# Side chains at the interface of a minibinder and a pentapeptide repeat protein

A leucine sits in a loop of the target, an oily side chain among serines, threonines and charged residues. The target is a pentapeptide repeat-containing protein from Pseudomonadota, possibly a single domain of it.

Target sequence: MQRLPDAPAPPHPATRADLETALRAVRGPTRFIGWALPGAELDGLDLHGCHFTKCRAAQADFSHADLTETVFDHCDLSNTMWRGARLSATQFTDSKLTGAELEEVSSLATVFSRCLLVNACARNLSFRKQILEGIDFQGADLAGCDFRDAVFLDCSLRDANLSQARFEGADLRCADLGSLRLADASRFKGAIISKAQASLLLSGLGLKVT

Starting minibinder, a helical chain of 75 residues: NSDDPQALAKALVRALREAARSGRIRTRDDFDRFLDEFRGQLSPRQQRLLDEFLDVYGVDSAFENVMRQWSPANR

Structure prediction before any mutation:
């Protein structure tokens, strides 16, 4: 399954109907390169195995879509809706998901690499044992997420909501944790942090760390 | 790479989706047999990776999620 048929982008912002027509013409998983899908109503569609490359789909609705094994690469997915979407084995790479609403998604083997999840709503997801690379979670709602044994590489958790999130065994040494307050320290129980991060915690208590 | 954990997870997800949509997985017993057969085609290293992956999600939860996501609507 290395190579998918391309569907040429229409010369205008595409609609649900344009995308459905392309899927029927290909009769299977399709590669969409450079499609403009602003606010597209893609809810409930069977998009499994499709590839979206350099697509602009801000505010699109992917609710309840089957996106099993779908790839989003270099896409603008700002403020998209994903409630109930099936994201098993879905891959997001080099993509902007700022403000995306990932509620009640199926996320078995879902991967994000080098993505902006700034201010995204991504509650109750599992990232357990994953290597998380280049993900900006600044301001995201990550309540209830499972980060146990995950390795954070060049990630930001600055200003994220981490209520009920689990970090036992997580390696946070290469993550930007932002302002680390003592009241939040217990949420990181069992995590691995750097000496610099520990110094920031102690400085937050008013200690001078040399 | 067949020893890449992500590649293995993708292969499992693809196989599960196909089996559930075709009706080959309808019961928990079907699901358990499917996993045993899938596991039997793997190297020992891949078997360990699969076991770790299933531990993250829980086998009971995985079955329920598979049926909810991909089973025919007439169940």
């Amino acid at each position: 399954m290395q190579r998918l048929p391309d569907a040429p982008a229409p010369p205008h912002p595409a609609t649900r109907a344009d995308l459905e027509t392309a899927l029927r013409a290909v009769r299977g998983p399709t590669r969409f390169i450079g499609w403009a899908l602003p606010g597209a109503e893609l809810d409930g569609l069977d998009l499994h195995g499709c590839h979206f490359t350099k697509c602009r789909a801000a505010q699109a609705d992917f609710s309840h879509a089957d996106l099993t094994e779908t790839v989003f690469d270099h896409c603008d997915l700002s403020n998209t809706m994903w409630r109930g979407a099936r994201l098993s084995a879905t891959q997001f790479t080099d993509s902007k998901l700022t403000g995306a609403e990932l509620e009640e998604v199926s996320s078995l083997a879902t991967v994000f690499s080098r993505c902006l999840l700034v201010n995204a709503c991504a509650r109750n997801l599992s990232f357990r044992k994953q290597i998380l690379e280049g993900i900006d979670f600044q301001g995201a709602d990550l309540a209830g997420c499972d980060f146990r044994d995950a390795v954070f590489l060049d990630c930001s958790l600055r200003d994220a909501n981490l209520s009920q999130a689990r970090f036992e065994g997580a390696d946070l040494r290469c993550a930007d944790l932002g302002s680390l307050r003592l009241a939040d320290a217990s949420r990181f129980k069992g995590a691995i942090i750097s000496k610099a991060q520990a110094s920031l915690l102690l400085s937050g208590l008013g200690l001078k760390v040399t | 790479n067949s020893d890449d954990p992500q590649a293995l997870a993708k292969a499992l997800v693809r196989a599960l989706r196909e089996a559930a949509r075709s009706g080959r997985i309808r019961t928990r017993d079907d699901f358990d047999r499917f996993l045993d057969e899938f596991r039997g085609q793997l190297s020992p290293r891949q078997q360990r990776l699969l076991d770790e992956f299933l531990d993250v999600y829980g086998v009971d939860s995985a079955f329920e999620n598979v049926m909810r996501q991909w089973s025919p609507a007439n169940r």

That leucine is target L108. Every structure and change in binding described here is computed, and none is measured. Each design makes substitutions in the best binder so far, called the incumbent, and is compared with it.

## Y57W

The starting binder has no reliable placement on the target, so its Y57, in helix 3, has no known partners. If tryptophan replaces it, is binding predicted to drop?

Yes, it is predicted to drop, and Y57 stays. The variant cannot be placed reliably either, so contacts offer no explanation.

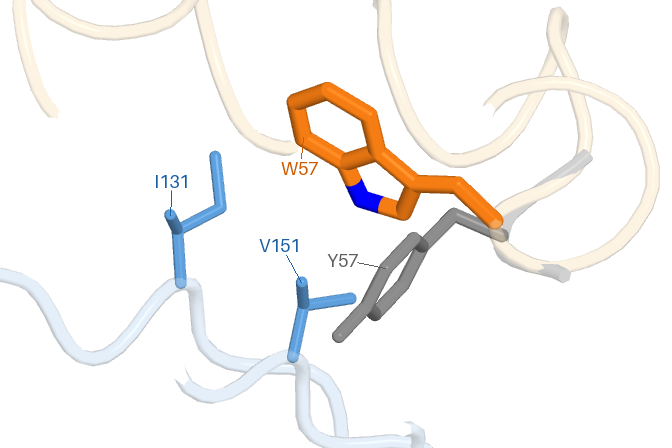
Y57W, with the old binder laid onto the new pose, shows the old side chain in gray, the new in orange, and target I131 and V151 in blue. Each close-up shows one of several predicted models, with close polar atoms joined by dashes; a bond that most other predictions lack is treated as absent in the text.

## F53M

Binder F53, also in helix 3, likewise has no assignable contacts. Does trading its ring for a flexible methionine make the binder stickier?

No, it is predicted to be less sticky, and F53 stays. With the docking still uncertain, the cause is unclear.

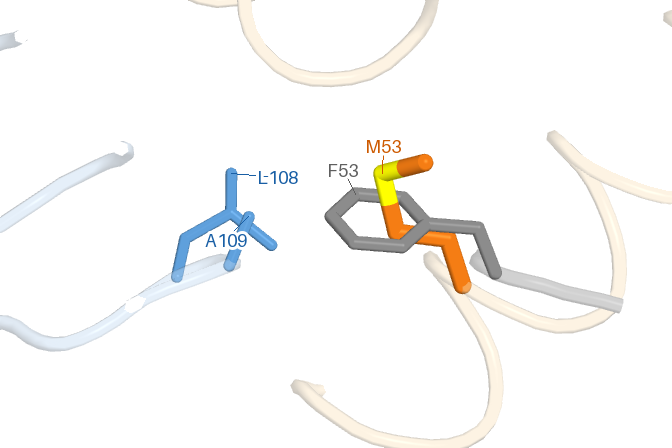
F53M is shown beside target L108 and A109.

## F53Y

Tyrosine keeps the ring of binder F53 and adds a hydroxyl. What is the consequence for binding?

Predicted binding is reduced, again without a dependable pose, and the incumbent stands. Since methionine also loses, the position may prefer a plain, nonpolar ring.

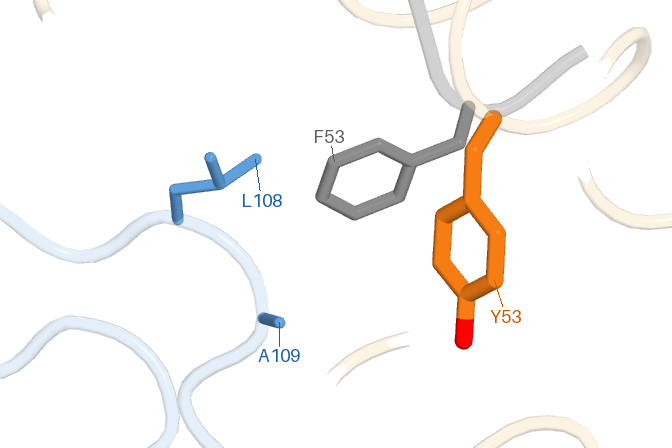
F53Y is shown beside target L108 and A109.

## Q6S + F53W + Y57A

This design shortens binder Q6 in helix 1, enlarges F53 and removes the ring of Y57, none of which has established partners. Does the combination hurt binding?

Yes, it is predicted to hurt, and it is dropped. No trustworthy complex emerges, and the three effects cannot be separated.

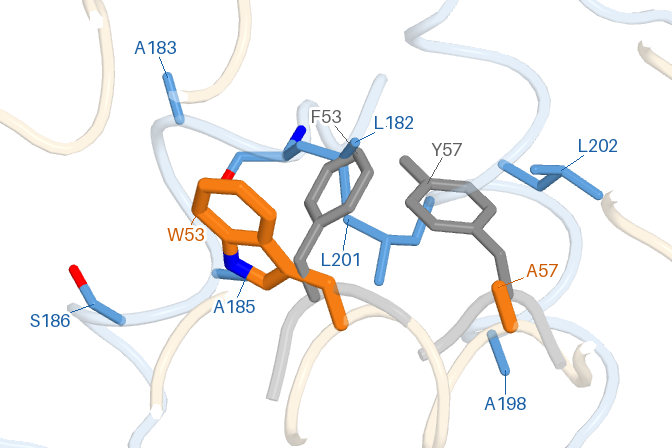
Y57A and F53W appear with target residues including L182, L201 and L202, the old binder laid onto the new pose.

## K10L + R17S + W70S

Here the binder gives up two positive charges in helix 1 and a large ring in helix 4, all with unknown contacts. What is the verdict?

The prediction is detrimental, so the starting binder remains. The variant's placement is unresolved, leaving no structural reason to offer.

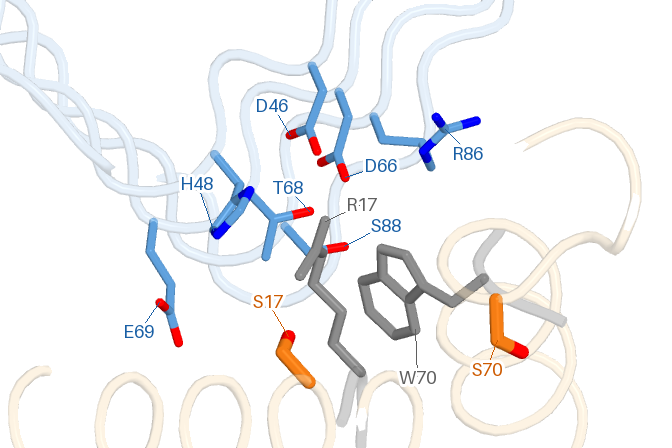
R17S and W70S appear with target residues including D46, D66, T68 and S88.

## D55N

Binder D55 in helix 3, whose partners are undefined, becomes a neutral amide of similar size. Put plainly, does that help or harm?

It harms predicted binding, and D55 stays. The charge may matter, though neither binder has a credible pose to show how.

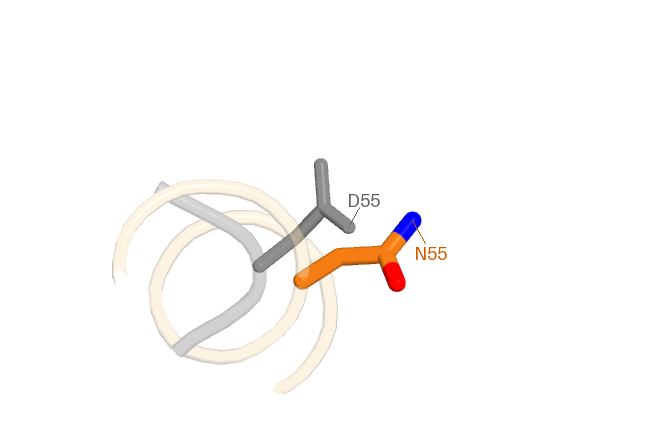
D55N is shown with the old binder laid onto the new pose and no target residue near enough to draw.

## N65Q

Binder N65 lies in helix 4, with no identifiable partner. Suppose glutamine extends its amide by one methylene: is binding predicted to drop?

No, it is predicted to rise, and this design becomes the incumbent. The binder now takes a well-defined position, with Q65 grazing target S106, S107 and L108. The extra reach may let the amide meet this loop, although such light contact hardly explains the whole change.

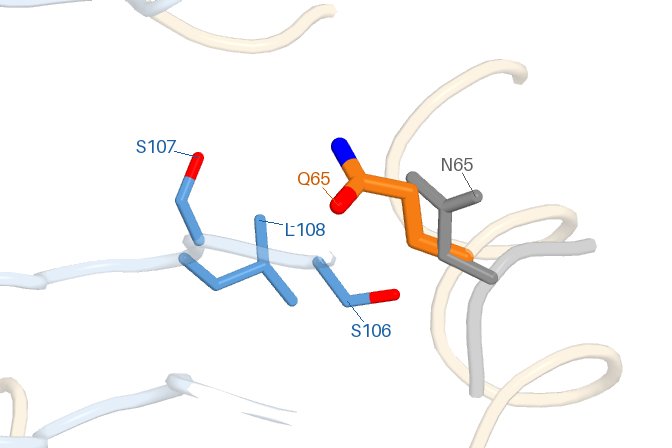
N65Q is shown with target S106, S107 and L108.

## V13E

Binder V13, in helix 1, rests against target S88 and A89. Does glutamate here make the binder stickier?

No, it is predicted to be far less sticky, and V13 stays. The binder no longer docks reliably. A likely reason is that a snug spot suited to valine forces the longer, charged side chain to shed water without compensation.

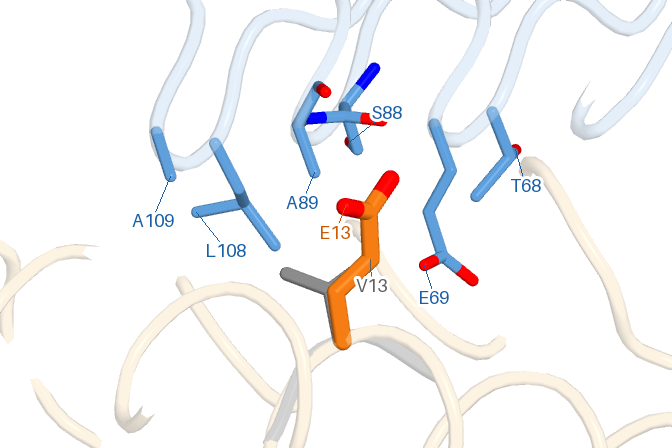
V13E is laid onto the earlier pose, near target residues including E69, S88 and A89.

## V56I

Binder V56, in helix 3, leans on target K129. What follows for binding when isoleucine adds a carbon?

Predicted binding is essentially unaltered, and the incumbent keeps V56. I56 touches both target R128 and K129, but extra contact with such flexible side chains may be worth little.

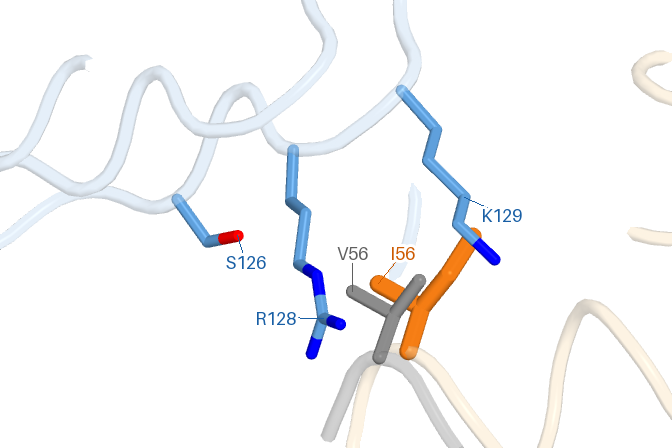
V56I is shown with target S126, R128 and K129.

## R14F + E52K + F53E

Binder R14, in helix 1, forms a salt bridge with target E69. In helix 3, binder E52 pairs with target K129, while binder F53 lies against target L108 and A109. Does replacing all three hurt?

Yes, it hurts predicted binding badly, and the incumbent stands. No clear pose survives. Each substitution is a plausible cause: R14F removes a charge pair, E52K turns attraction into repulsion, and F53E puts charge against a nonpolar patch.

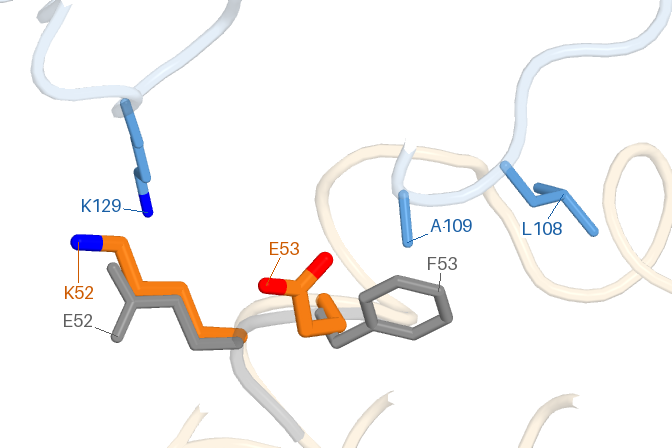
F53E and E52K are laid onto the earlier pose, with target L108, A109 and K129.

## E52G + Q65N + W70F

Binder E52 pairs with target K129, and binder Q65 skims the target's S106 to L108 stretch. Binder W70, in helix 4, hydrogen-bonds to target T68 and nestles against T68 and S88. What is the verdict on shrinking all three?

It is strongly detrimental in the prediction, and none is kept. The docking becomes uncertain. Q65N undoes the earlier gain, but glycine also removes a charge and may loosen the helix, and phenylalanine lacks tryptophan's hydrogen-bonding NH. The blame cannot be divided.

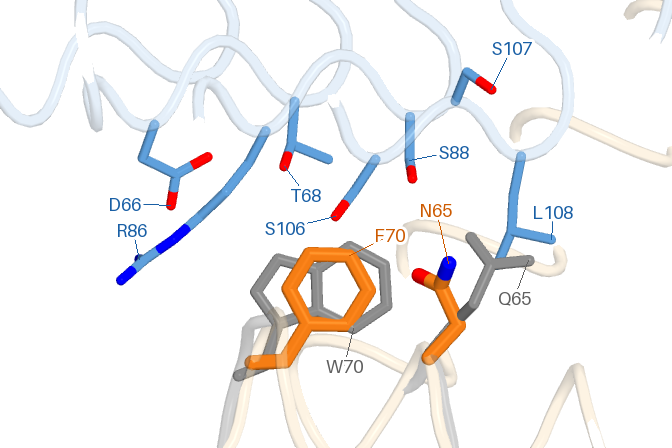
W70F and Q65N are laid onto the earlier pose, with target residues including T68, S88 and S107.

## Y57P

The ring of binder Y57 lies on target L108, and the residue hydrogen-bonds to the backbone of target A109. Does proline help or harm?

It greatly harms predicted binding, so Y57 stays. The variant has no settled placement. Proline probably forfeits both contacts and may distort helix 3. The earlier loss with tryptophan suggests that a large ring alone is not enough here.

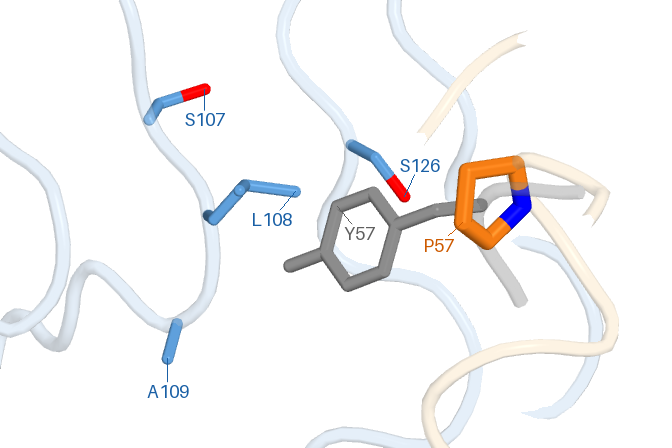
Y57P is laid onto the earlier pose, with target S107, L108, A109 and S126.

## A62V

Binder A62, in helix 4, makes no consistent contact with the target. Assume valine takes its place: is binding predicted to drop?

No, it is predicted to rise sharply, making this the new incumbent. V62 reaches target L108, while binder F53 loses its contact with target A109. The branched side chain probably fills a gap beside the leucine, burying nonpolar surface that alanine cannot reach.

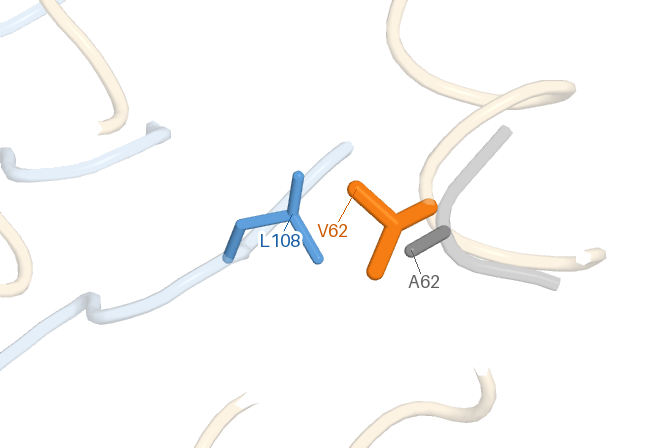
A62V is shown with target L108.

## Q6R + S43D + V56I

Binder Q6 hydrogen-bonds to the backbone of target A109 and touches target V111. Binder S43, in a loop, has no lasting contact, and binder V56 now rests on target R128. Do these substitutions make the binder stickier?

Yes, it is predicted to be stickier, and all three are carried forward. R6 keeps the glutamine's contacts and adds a hydrogen bond to the backbone of target A89. D43 finds no steady partner, and I56 lies against target K129. Elsewhere, binder Y57 gains contact with target S126, and binder Q65 hydrogen-bonds to the backbone of target S107.

Arginine's length and multiple donors may suit it to bridging two target loops, and V56I alone is neutral in an earlier incumbent. Still, no design isolates Q6R or S43D, so the gain belongs to the set.

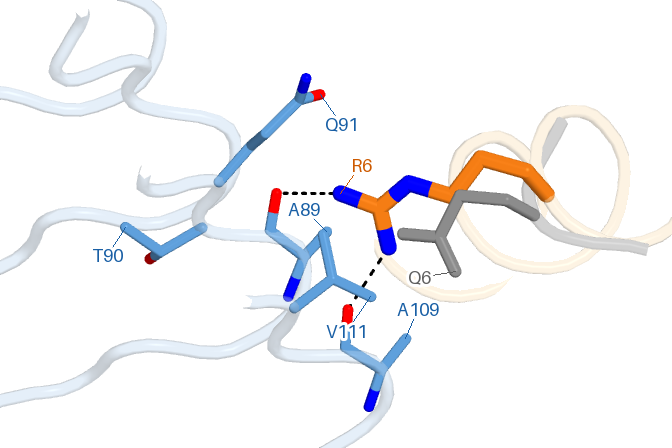
Q6R is shown with target A89, T90, Q91, A109 and V111.

## R17L + V62M + Q65D

Binder R17 forms salt bridges with target D46 and D66, hydrogen-bonds to target H48, and lies against H48 and T68. Binder V62 and Q65 both touch target L108, with Q65 also bonding to the backbone of target S107. What does replacing all three mean for binding?

Predicted binding is greatly reduced, and the incumbent holds. The variant cannot be docked with confidence. Leucine cannot pair with the aspartates, methionine may fit less neatly than valine, and aspartate is shorter than glutamine and lacks its donor group. Any of these could contribute.

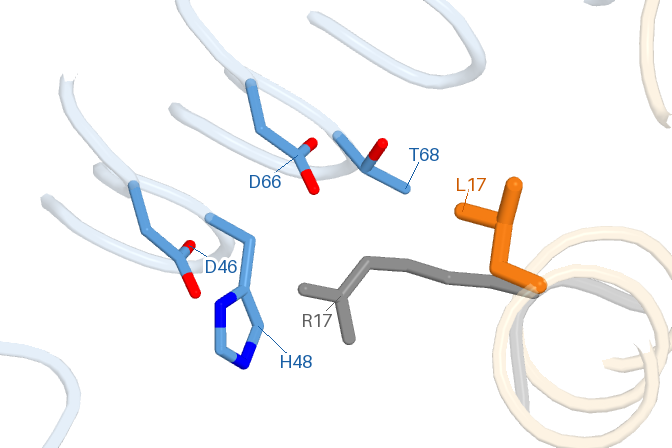
R17L is laid onto the earlier pose, with target D46, H48, D66 and T68.

## R17H + Y57Q + W70Y

Binder R17 engages target D46, H48, D66 and T68. Binder Y57 meets target L108, A109 and S126, and binder W70 meets target T68 and S88. All three replacements can form hydrogen bonds; do they hurt binding?

Yes, they are predicted to hurt severely, and none is adopted. No dependable pose remains. Reach, charge and shape probably matter too: histidine is short and mostly neutral, glutamine has no ring, and tyrosine places its donor differently from tryptophan. Their separate costs are unknown.

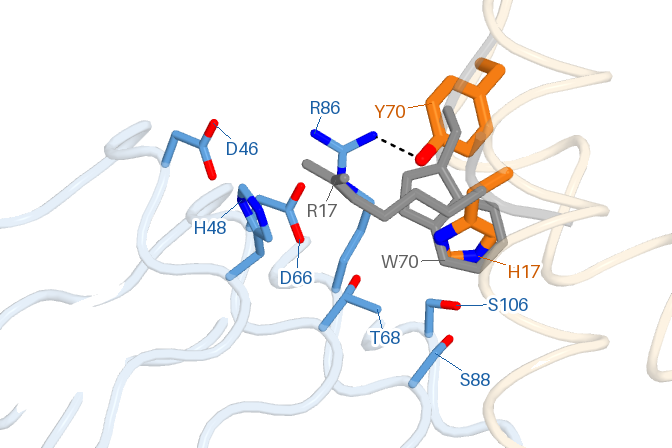
R17H and W70Y appear with target residues including D46, H48, D66, T68 and S88.

## What this target wants

The best design is Q6R + S43D + V56I + A62V + N65Q. It has a confidently modelled interface and is predicted to bind far better than the start.

Final sequence: NSDDPRALAKALVRALREAARSGRIRTRDDFDRFLDEFRGQLDPRQQRLLDEFLDIYGVDSVFEQVMRQWSPANR

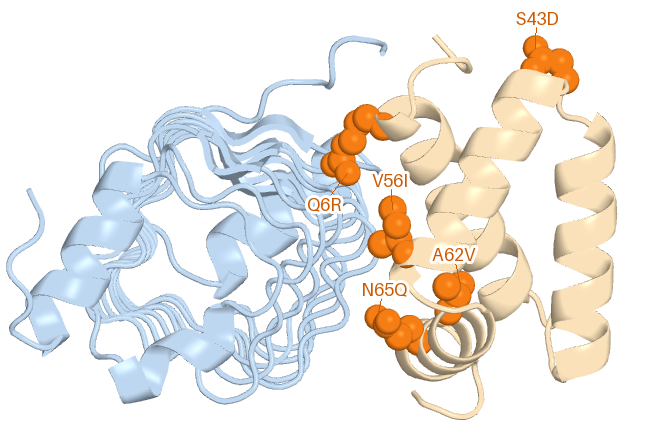
The final complex shows the target in pale blue, the binder in pale orange, and side chains that differ from the start as orange spheres.

The predictions favor surrounding target L108 with a compact, branched hydrophobe at binder position 62, a tyrosine at 57 and a glutamine at 65, the last two also hydrogen-bonding to the target's backbone. On helix 1 they favor a small nonpolar residue at 13, against target S88 and A89. Single substitutions support each of these choices.

Around that center, the models favor matched polar groups: binder R6 reaching the backbone of target A89 and A109, binder R14 at target E69, binder R17 at target D46 and D66, and binder W70 on target T68 and S88. This evidence comes from contacts and combined substitutions, so it is less specific. An acid seems preferred at binder position 55, which pairs with target R128 and K129, while 56 accepts valine or isoleucine. Binder R68 and Q69 add hydrogen bonds around target R86, S88 and S106, and binder R21 sits near the like charge of target R86, but these three positions are untested.

The predictions argue against charge at binder position 13, proline at 57, a shorter side chain at 65, and combinations that strip away the salt bridges or replace the aromatic residues at 53, 57 and 70.